The target is Las17-binding protein actin regulator from Alphaproteobacteria, possibly a single domain of it.

Target sequence: MFKTTSLAAALIATNALAAAADTPMAFDVAEDHTRFVFAPAPVHDNGMPAHGNPFVTQGYIYPAGTLAGNVAGAREDGSPVFPDKVLGTWTCDGWFVGEGGNTERGVWLVSRQIFDFGDGNTIVTQGTELADVGVENPRPITGASGDLAGQDGVVGQTLLGFSEFFAVNATFRIVVNEDHASLHILGDAPSPK

Starting minibinder sequence: MSEEKRRFHDAFRRFLDHQDWTEEQEEQYLFLVLNIDPKYKALGMSDEEAREMLEEIQRERRQ

In silico complex, binder last:
Amino acid sequence: MFKTTSLAAALIATNALAAAADTPMAFDVAEDHTRFVFAPAPVHDNGMPAHGNPFVTQGYIYPAGTLAGNVAGAREDGSPVFPDKVLGTWTCDGWFVGEGGNTERGVWLVSRQIFDFGDGNTIVTQGTELADVGVENPRPITGASGDLAGQDGVVGQTLLGFSEFFAVNATFRIVVNEDHASLHILGDAPSPK
Amino acid sequence: MSEEKRRFHDAFRRFLDHQDWTEEQEEQYLFLVLNIDPKYKALGMSDEEAREMLEEIQRERRQ
């Protein structure tokens, strides 16, 4: 009466969502402004990036709260302010869209973001970005690798602003499927144009 | 010129020294920063004032 079991496959399938629900993650990113590259055109008459202007940039991933109050996470020369706290590398590439750099509120970019935590552990998001400082924008998780493989949901992005050294600061939180309803409560962003 | 605008001028000049940008890209980024961040919007720089500041920075860096 020994029971051979294929229950391992069933248990693995049922536990995938539970593991994702048990591991909410939040982190901060400071851009290394020396890694920001963008095109000379297209631009508005005032010099702001216009619809279709491509860019790429990179930065440092820090523990959540490290950049609270919009404190600098990259030095003037682009090196990390808190090198012992660096969890990984953030890469962002995309295009300015719509009114681009002239956007006062609402969507100004579309982009891909790669959060590389090292050892083959990554999360990839894609979506819009808001010009609104302090407004959380959900961005779909479009892939993940390593220990994070199978991660679903969204990464909520909140722009904190620019540091005193002109590096972009942002904070992020992973929202798994059971919490998706709370993200649409942020629907006051984007604001009307 | 206010002390906050003078600090911004000096900080932005030093920031540009770490970039390898064209003068057009320097202008793009100046206006991007002034448009996006509430603390830099609060400086109240007009477009003309910002361009004058950038031209002064660019002259200083050519010396």
């Amino acid at each position: 009466m020994f029971k051979t079991t294929s229950l391992a496959a069933a248990l693995i399938a049922t536990n995938a969502l539970a593991a994702a629900a048990d591991t909410p993650m939040a982190f901060d990113v400071a851009e290394d402004h020396t890694r920001f590259v963008f095109a000379p055109a297209p631009v508005h008459d005032n010099g702001m990036p216009a619809h279709g202007n491509p860019f790429v940039t990179q930065g440092y991933i820090y523990p959540a709260g490290t950049l609270a109050g919009n404190v600098a996470g990259a030095r003037e020369d682009g090196s990390p302010v808190f090198p012992d706290k660096v969890l990984g590398t953030w890469t962002c590439d995309g295009w300015f869209v719509g009114e681009g750099g002239n956007t006062e509120r609402g969507v100004w970019l579309v982009s891909r973001q790669i959060f590389d935590f090292g050892d083959g552990n990554t999360i990839v998001t894609q979506g819009t970005e808001l010009a609104d400082v302090g407004v959380e924008n959900p961005r779909p998780i479009t892939g993940a690798s390593g220990d994070l493989a199978g991660q679903d949901g969204v990464v909520g992005q909140t722009l904190l602003g620019f540091s005193e050294f002109f590096a972009v600061n942002a904070t992020f939180r992973i929202v798994v499927n059971e919490d998706h309803a709370s993200l649409h409560i942020l629907g006051d962003a984007p604001s009307p144009k | 010129m206010s002390e906050e605008k003078r600090r911004f001028h000096d900080a932005f000049r030093r920031f540009l020294d770490h970039q390898d940008w064209t003068e057009e890209q320097e202008e793009q980024y100046l206006f991007l920063v002034l448009n996006i961040d509430p603390k830099y919007k609060a400086l109240g720089m007009s477009d003309e004032e910002a361009r004058e500041m950038l031209e002064e920075i660019q002259r200083e860096r050519r010396q």

All structures and outcomes are computed predictions, and none has been measured experimentally.

## Candidate 1: Q28F

Q28F, in the binder's second helix, ranks higher than the starting design. The glutamine lies against target F38, V43, G47 and P49 and hydrogen-bonds to the backbone of A39 and P40. Phenylalanine gives up those bonds and settles among target F36, F38, M48 and P49, a nonpolar patch that plausibly suits a ring better than an amide. Elsewhere, binder Q19 gains hydrogen bonds to target H33 and E76, while binder W21 leaves target F36 and F38. This becomes the working design.

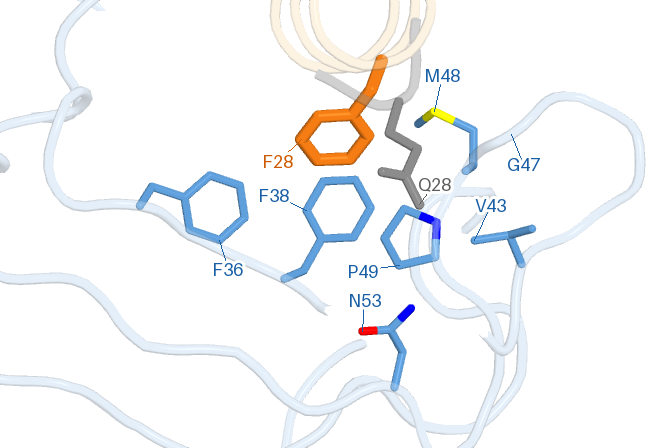
Q28F beside target F36, F38, M48 and P49, with the old side chain gray, the new one orange and target residues blue. Each close-up shows one of several predicted models, with close polar atoms joined by dashes; the text counts only contacts that most of the models share.

## Candidate 2: E27K and P38E

With E27K and P38E, the binder ranks far lower and has no reliable modelled pose. In the working design, E27 in the second helix only grazes target N46, whereas P38 in the third rests on target V133. Placing a charge against that valine may be costly, but the pair does not separate the two effects.

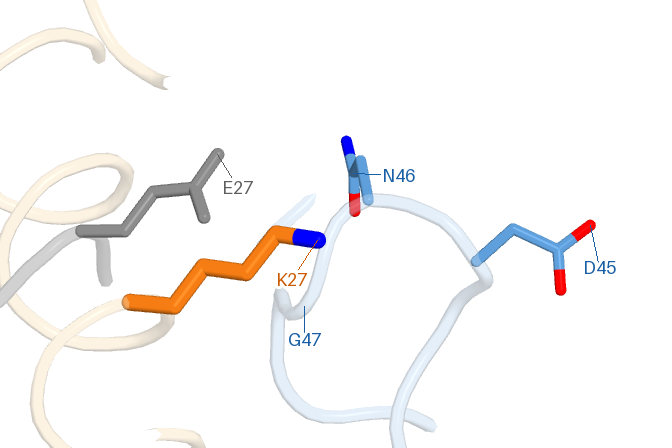
E27K near target D45, N46 and G47.

## Candidate 3: L32V and N35E

L32V and N35E, both in the second helix, rank far lower together. Valine keeps the leucine's contacts with target W108 and F162, and position 35 remains at the fringe of target E104. Binder I36 loses target F162, although other packing appears. Looser filling by valine or repulsion between the glutamates could each contribute.

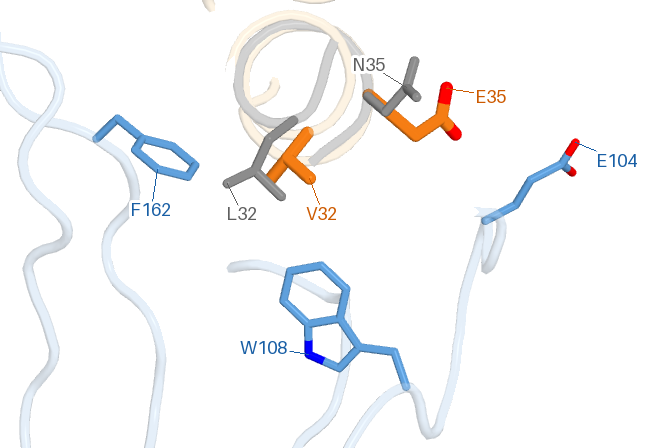
L32V and N35E with target E104, W108 and F162.

## Candidate 4: E27K and F31L

Combining E27K with F31L gives a much higher rank. Where E27 scarcely reaches target N46, lysine hydrogen-bonds to its backbone. One helical turn along, F31 has no consistent partner, but leucine fits against target N46 and M48. Lysine can donate a bond to a backbone carbonyl, and leucine may fit this edge more easily than a ring, though neither can be credited alone. The result also points to P38E as the likelier problem in candidate 2. Both substitutions enter the working design.

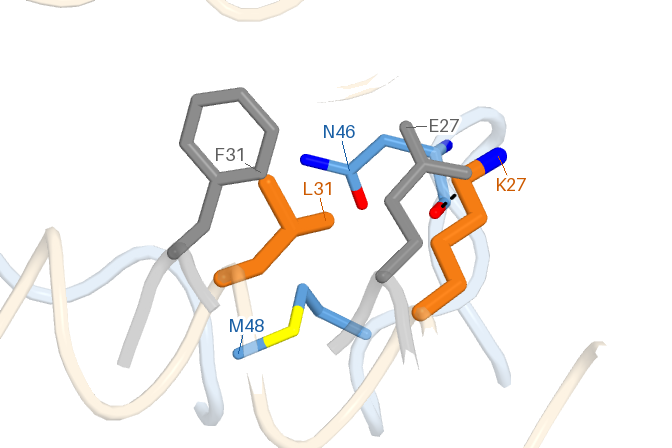
F31L and E27K with target N46 and M48.

## Candidate 5: P38V

P38V ranks far below the working design. The proline's contact with target V133 gives way to a complex that cannot be modelled with confidence. Since valine is also nonpolar, the failure of both replacements suggests that proline's shape or backbone rigidity matters at the start of the third helix.

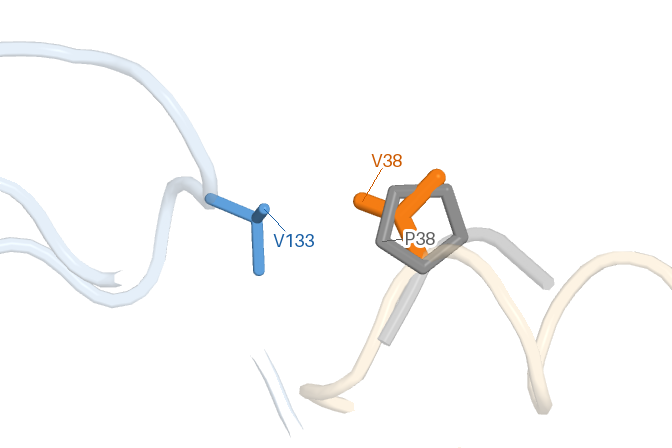
P38V near target V133, with the variant superimposed on the earlier design's pose.

## Candidate 6: F28I

F28I leaves the rank essentially unchanged. Isoleucine retains target F38 and M48, loses F36 and P49, and picks up G47, while binder L32 also reaches target M48. The patch apparently accepts nonpolar bulk without requiring a ring. The working design keeps F28.

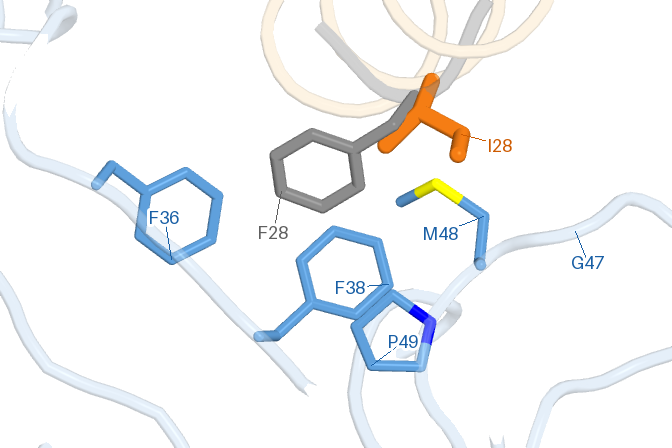
F28I among target F36, F38, G47, M48 and P49.

## Candidate 7: D37H

D37H lowers the rank sharply. The aspartate, in the loop between the second and third helices, lies against target F162 and hydrogen-bonds to its backbone. With histidine, no dependable pose emerges. The larger ring may be unable to reproduce this close approach to the target strand.

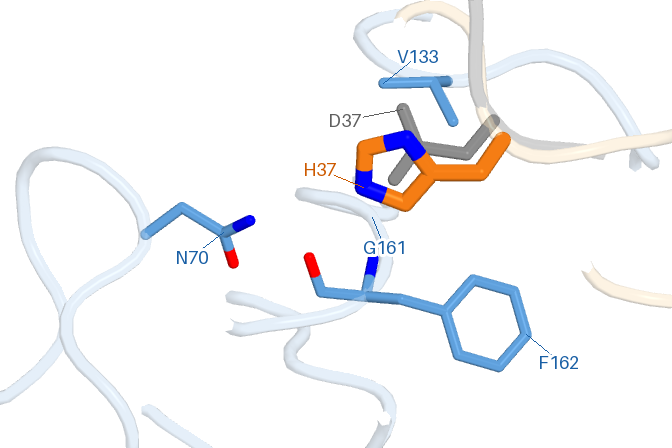
D37H near target V133, G161 and F162, overlaid on the earlier design's pose.

## Candidate 8: Y29L

The Y29L candidate ranks much lower. From the second helix, tyrosine contacts target H33, F162 and F166 and hydrogen-bonds to the F166 backbone. Leucine instead meets target F36 and F38, and the binder shifts. Binder R14 gains a salt bridge to target E76, but binder F15 loses target E76 and F165. The tyrosine's reach and hydroxyl probably help hold the original orientation.

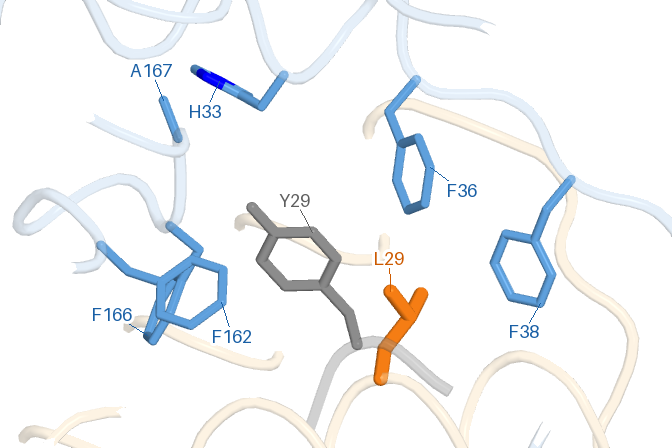
Y29L with target H33, F36, F38, F162 and F166.

## Candidate 9: F28Y

F28Y drops the design far down the ranking. Tyrosine touches the same target residues as phenylalanine: F36, F38, M48 and P49. Some contacts form elsewhere, but binder K27 and Q19 lose their bonds to the backbone of target N46 and E76, respectively. The local contacts do not explain the decline, though the added hydroxyl may be hard to accommodate.

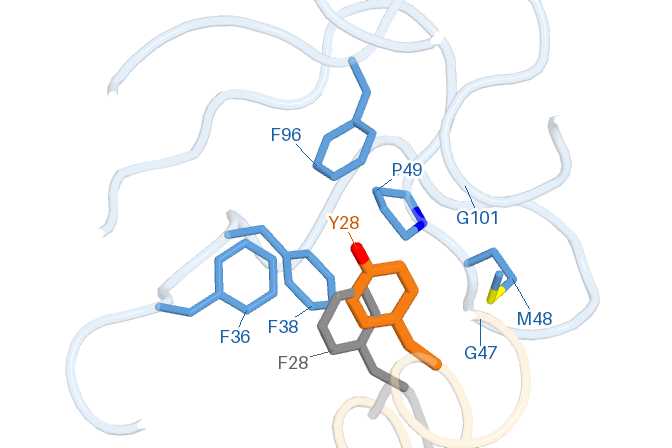
F28Y among target F36, F38, M48, P49 and F96.

## Candidate 10: F15W and Y40S

Together, F15W and Y40S rank far lower, and the binder's placement becomes uncertain. F15 in the first helix normally nestles among target H33, E76, F165 and F166, and Y40 in the third also leans on target F166. Tryptophan could crowd the former site and serine could leave the latter bare, so either may be responsible.

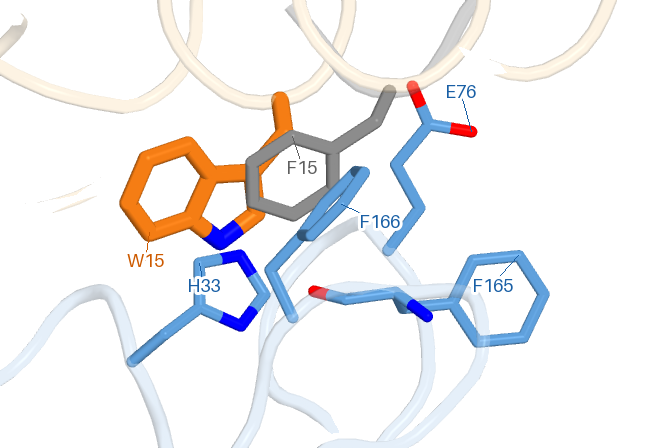
F15W with target H33, E76, F165 and F166.

## Candidate 11: K41L

K41L ranks much lower and yields no trustworthy pose. The lysine, in the third helix, makes only glancing contact with target E104, which hardly accounts for so large an effect. Loss of a longer-range charge attraction is one possibility.

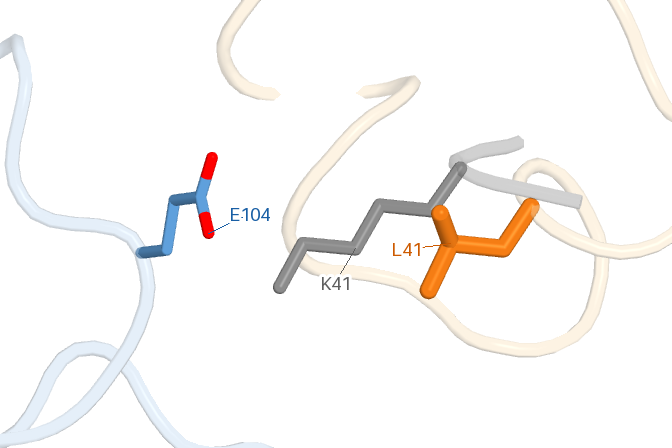
K41L near target E104.

## Candidate 12: F8I and Y29H

F8I paired with Y29H falls far lower in rank, with no well-defined complex. Both original rings contact target F166, F8 from the first helix and Y29 from the second. Histidine, like leucine, lacks the tyrosine's length and hydroxyl and may miss its backbone bond, but a cost from F8I cannot be excluded.

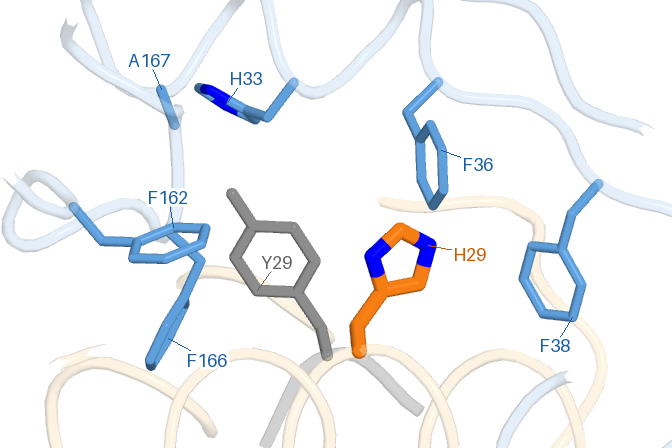
Y29H near target H33, F162 and F166.

## Candidate 13: Q19L

Q19L ranks higher. In the loop after the first helix, glutamine hydrogen-bonds to target H33 and the backbone of target E76, whereas leucine simply rests against H33. Polar bonds at a loop compete with water, so covering the histidine ring with a nonpolar group may be worth more. L19 joins the working design.

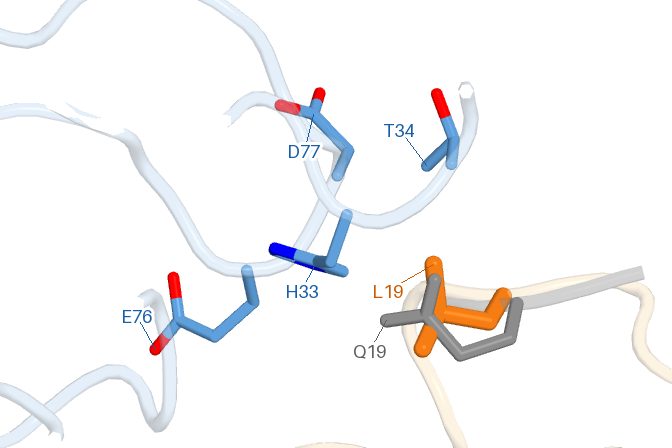
Q19L with target H33, T34, E76 and D77.

## Candidate 14: F28E

A much lower rank follows F28E. The ring's packing with target F36, F38, M48 and P49 is replaced by no convincing pose. Burying a carboxylate in this nonpolar patch would be expected to cost hydration with little in return.

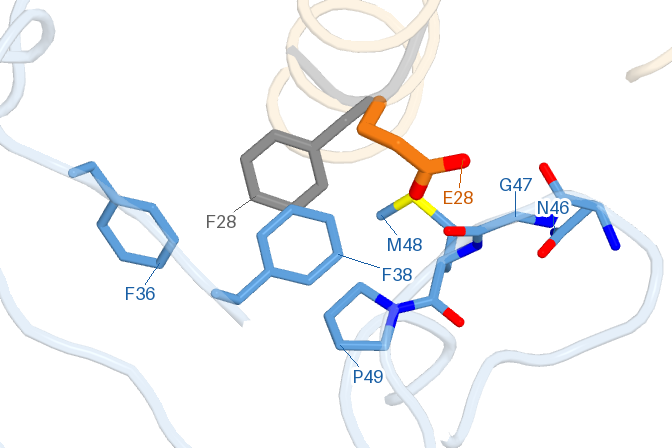
F28E near target F36, F38, M48 and P49, superimposed on the earlier design's pose.

## Candidate 15: A11E

A11E ranks about level with the working design. Both alanine and glutamate touch target F166 from the first helix, perhaps because the longer side chain can keep its charge in solvent. A11 is retained.

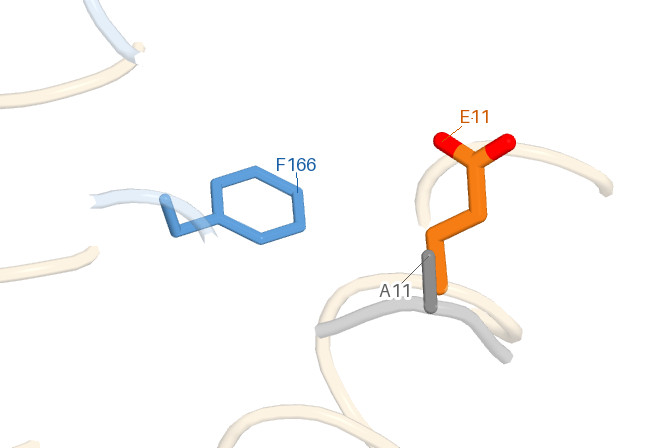
A11E beside target F166.

## Candidate 16: F28Y

F28Y, now in the L19 background, again ranks far lower. The ring still meets target F36, F38, M48 and P49. Binder Y40 gains a bond to the target S163 backbone, but binder W21 and Y29 lose target H33, and binder I36 loses target W108. The repeat suggests that the hydroxyl unsettles the wider fit.

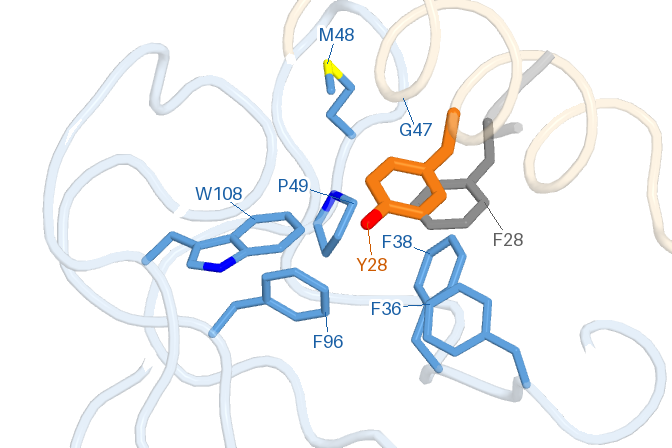
F28Y with target F36, F38, M48, P49 and W108.

## Candidate 17: F28H

With F28H the rank is much lower, and no confident complex forms in the model. Histidine keeps a ring but offers polar nitrogens to the patch around target F36, F38 and M48. Across glutamine, isoleucine, tyrosine, glutamate and histidine, only the wholly nonpolar residue matches phenylalanine.

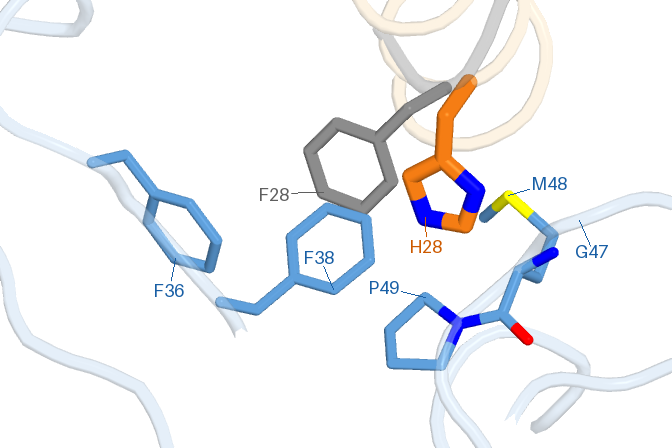
F28H near target F36, F38, M48 and P49, overlaid on the earlier design's pose.

## Candidate 18: Y40R

Y40R ranks far lower. Tyrosine lies against target F166, whereas arginine leaves the binder without a reliable placement. Together with the candidate containing Y40S, this suggests that a large polar side chain replaces the ring no better than a small one.

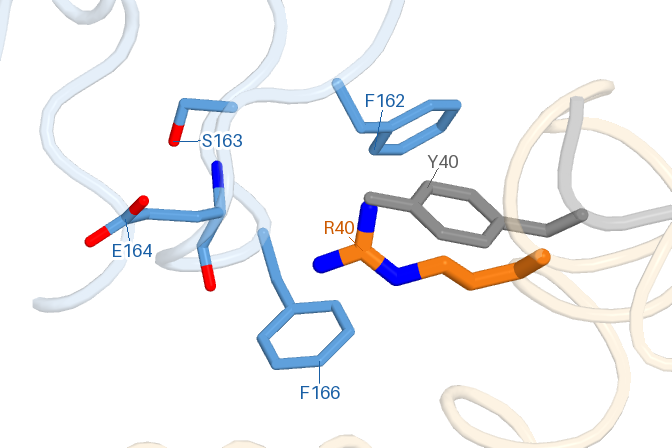
Y40R near target F162, S163, E164 and F166.

## Final design

The best design is candidate 13, carrying Q19L, E27K, Q28F and F31L. It ranks far higher than the start, and its interface is predicted with confidence.

Final sequence: MSEEKRRFHDAFRRFLDHLDWTEEQEKFYLLLVLNIDPKYKALGMSDEEAREMLEEIQRERRQ

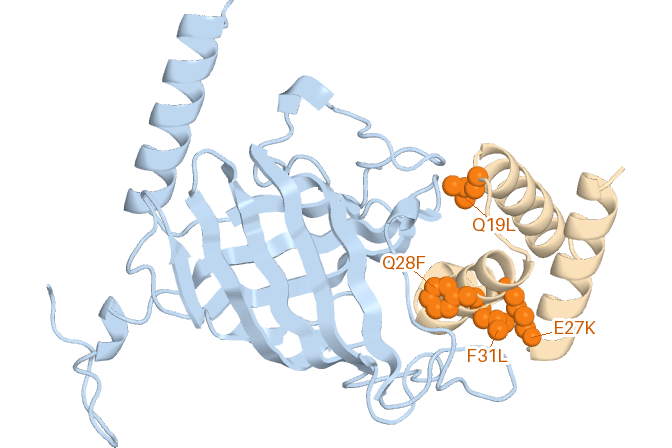
The final complex, with the target pale blue, the binder pale orange and side chains that differ from the start as orange spheres.

The predictions favor a largely nonpolar interface secured by hydrogen bonds to the target backbone. Target F166 is surrounded by binder F8, A11, F12, F15, Y29, V33 and Y40, with tyrosine preferred over the replacements tried at 29 and 40. Binder L32 and I36 cover target W108 and F162. The patch of target F36, F38, M48 and P49 favors phenylalanine or isoleucine at binder position 28, and target H33 favors leucine over glutamine at 19. Binder K27 and L31 are favored as a pair beside target N46, as are the original D37 and P38 against target F162 and V133.

The predictions argue against polar or charged groups at binder position 28, even a single hydroxyl, against shortening Y29, and against disturbing D37, P38 or Y40. They also disfavor the L32V and N35E pair, and leucine in place of the seemingly peripheral K41, whereas position 11 tolerates glutamate.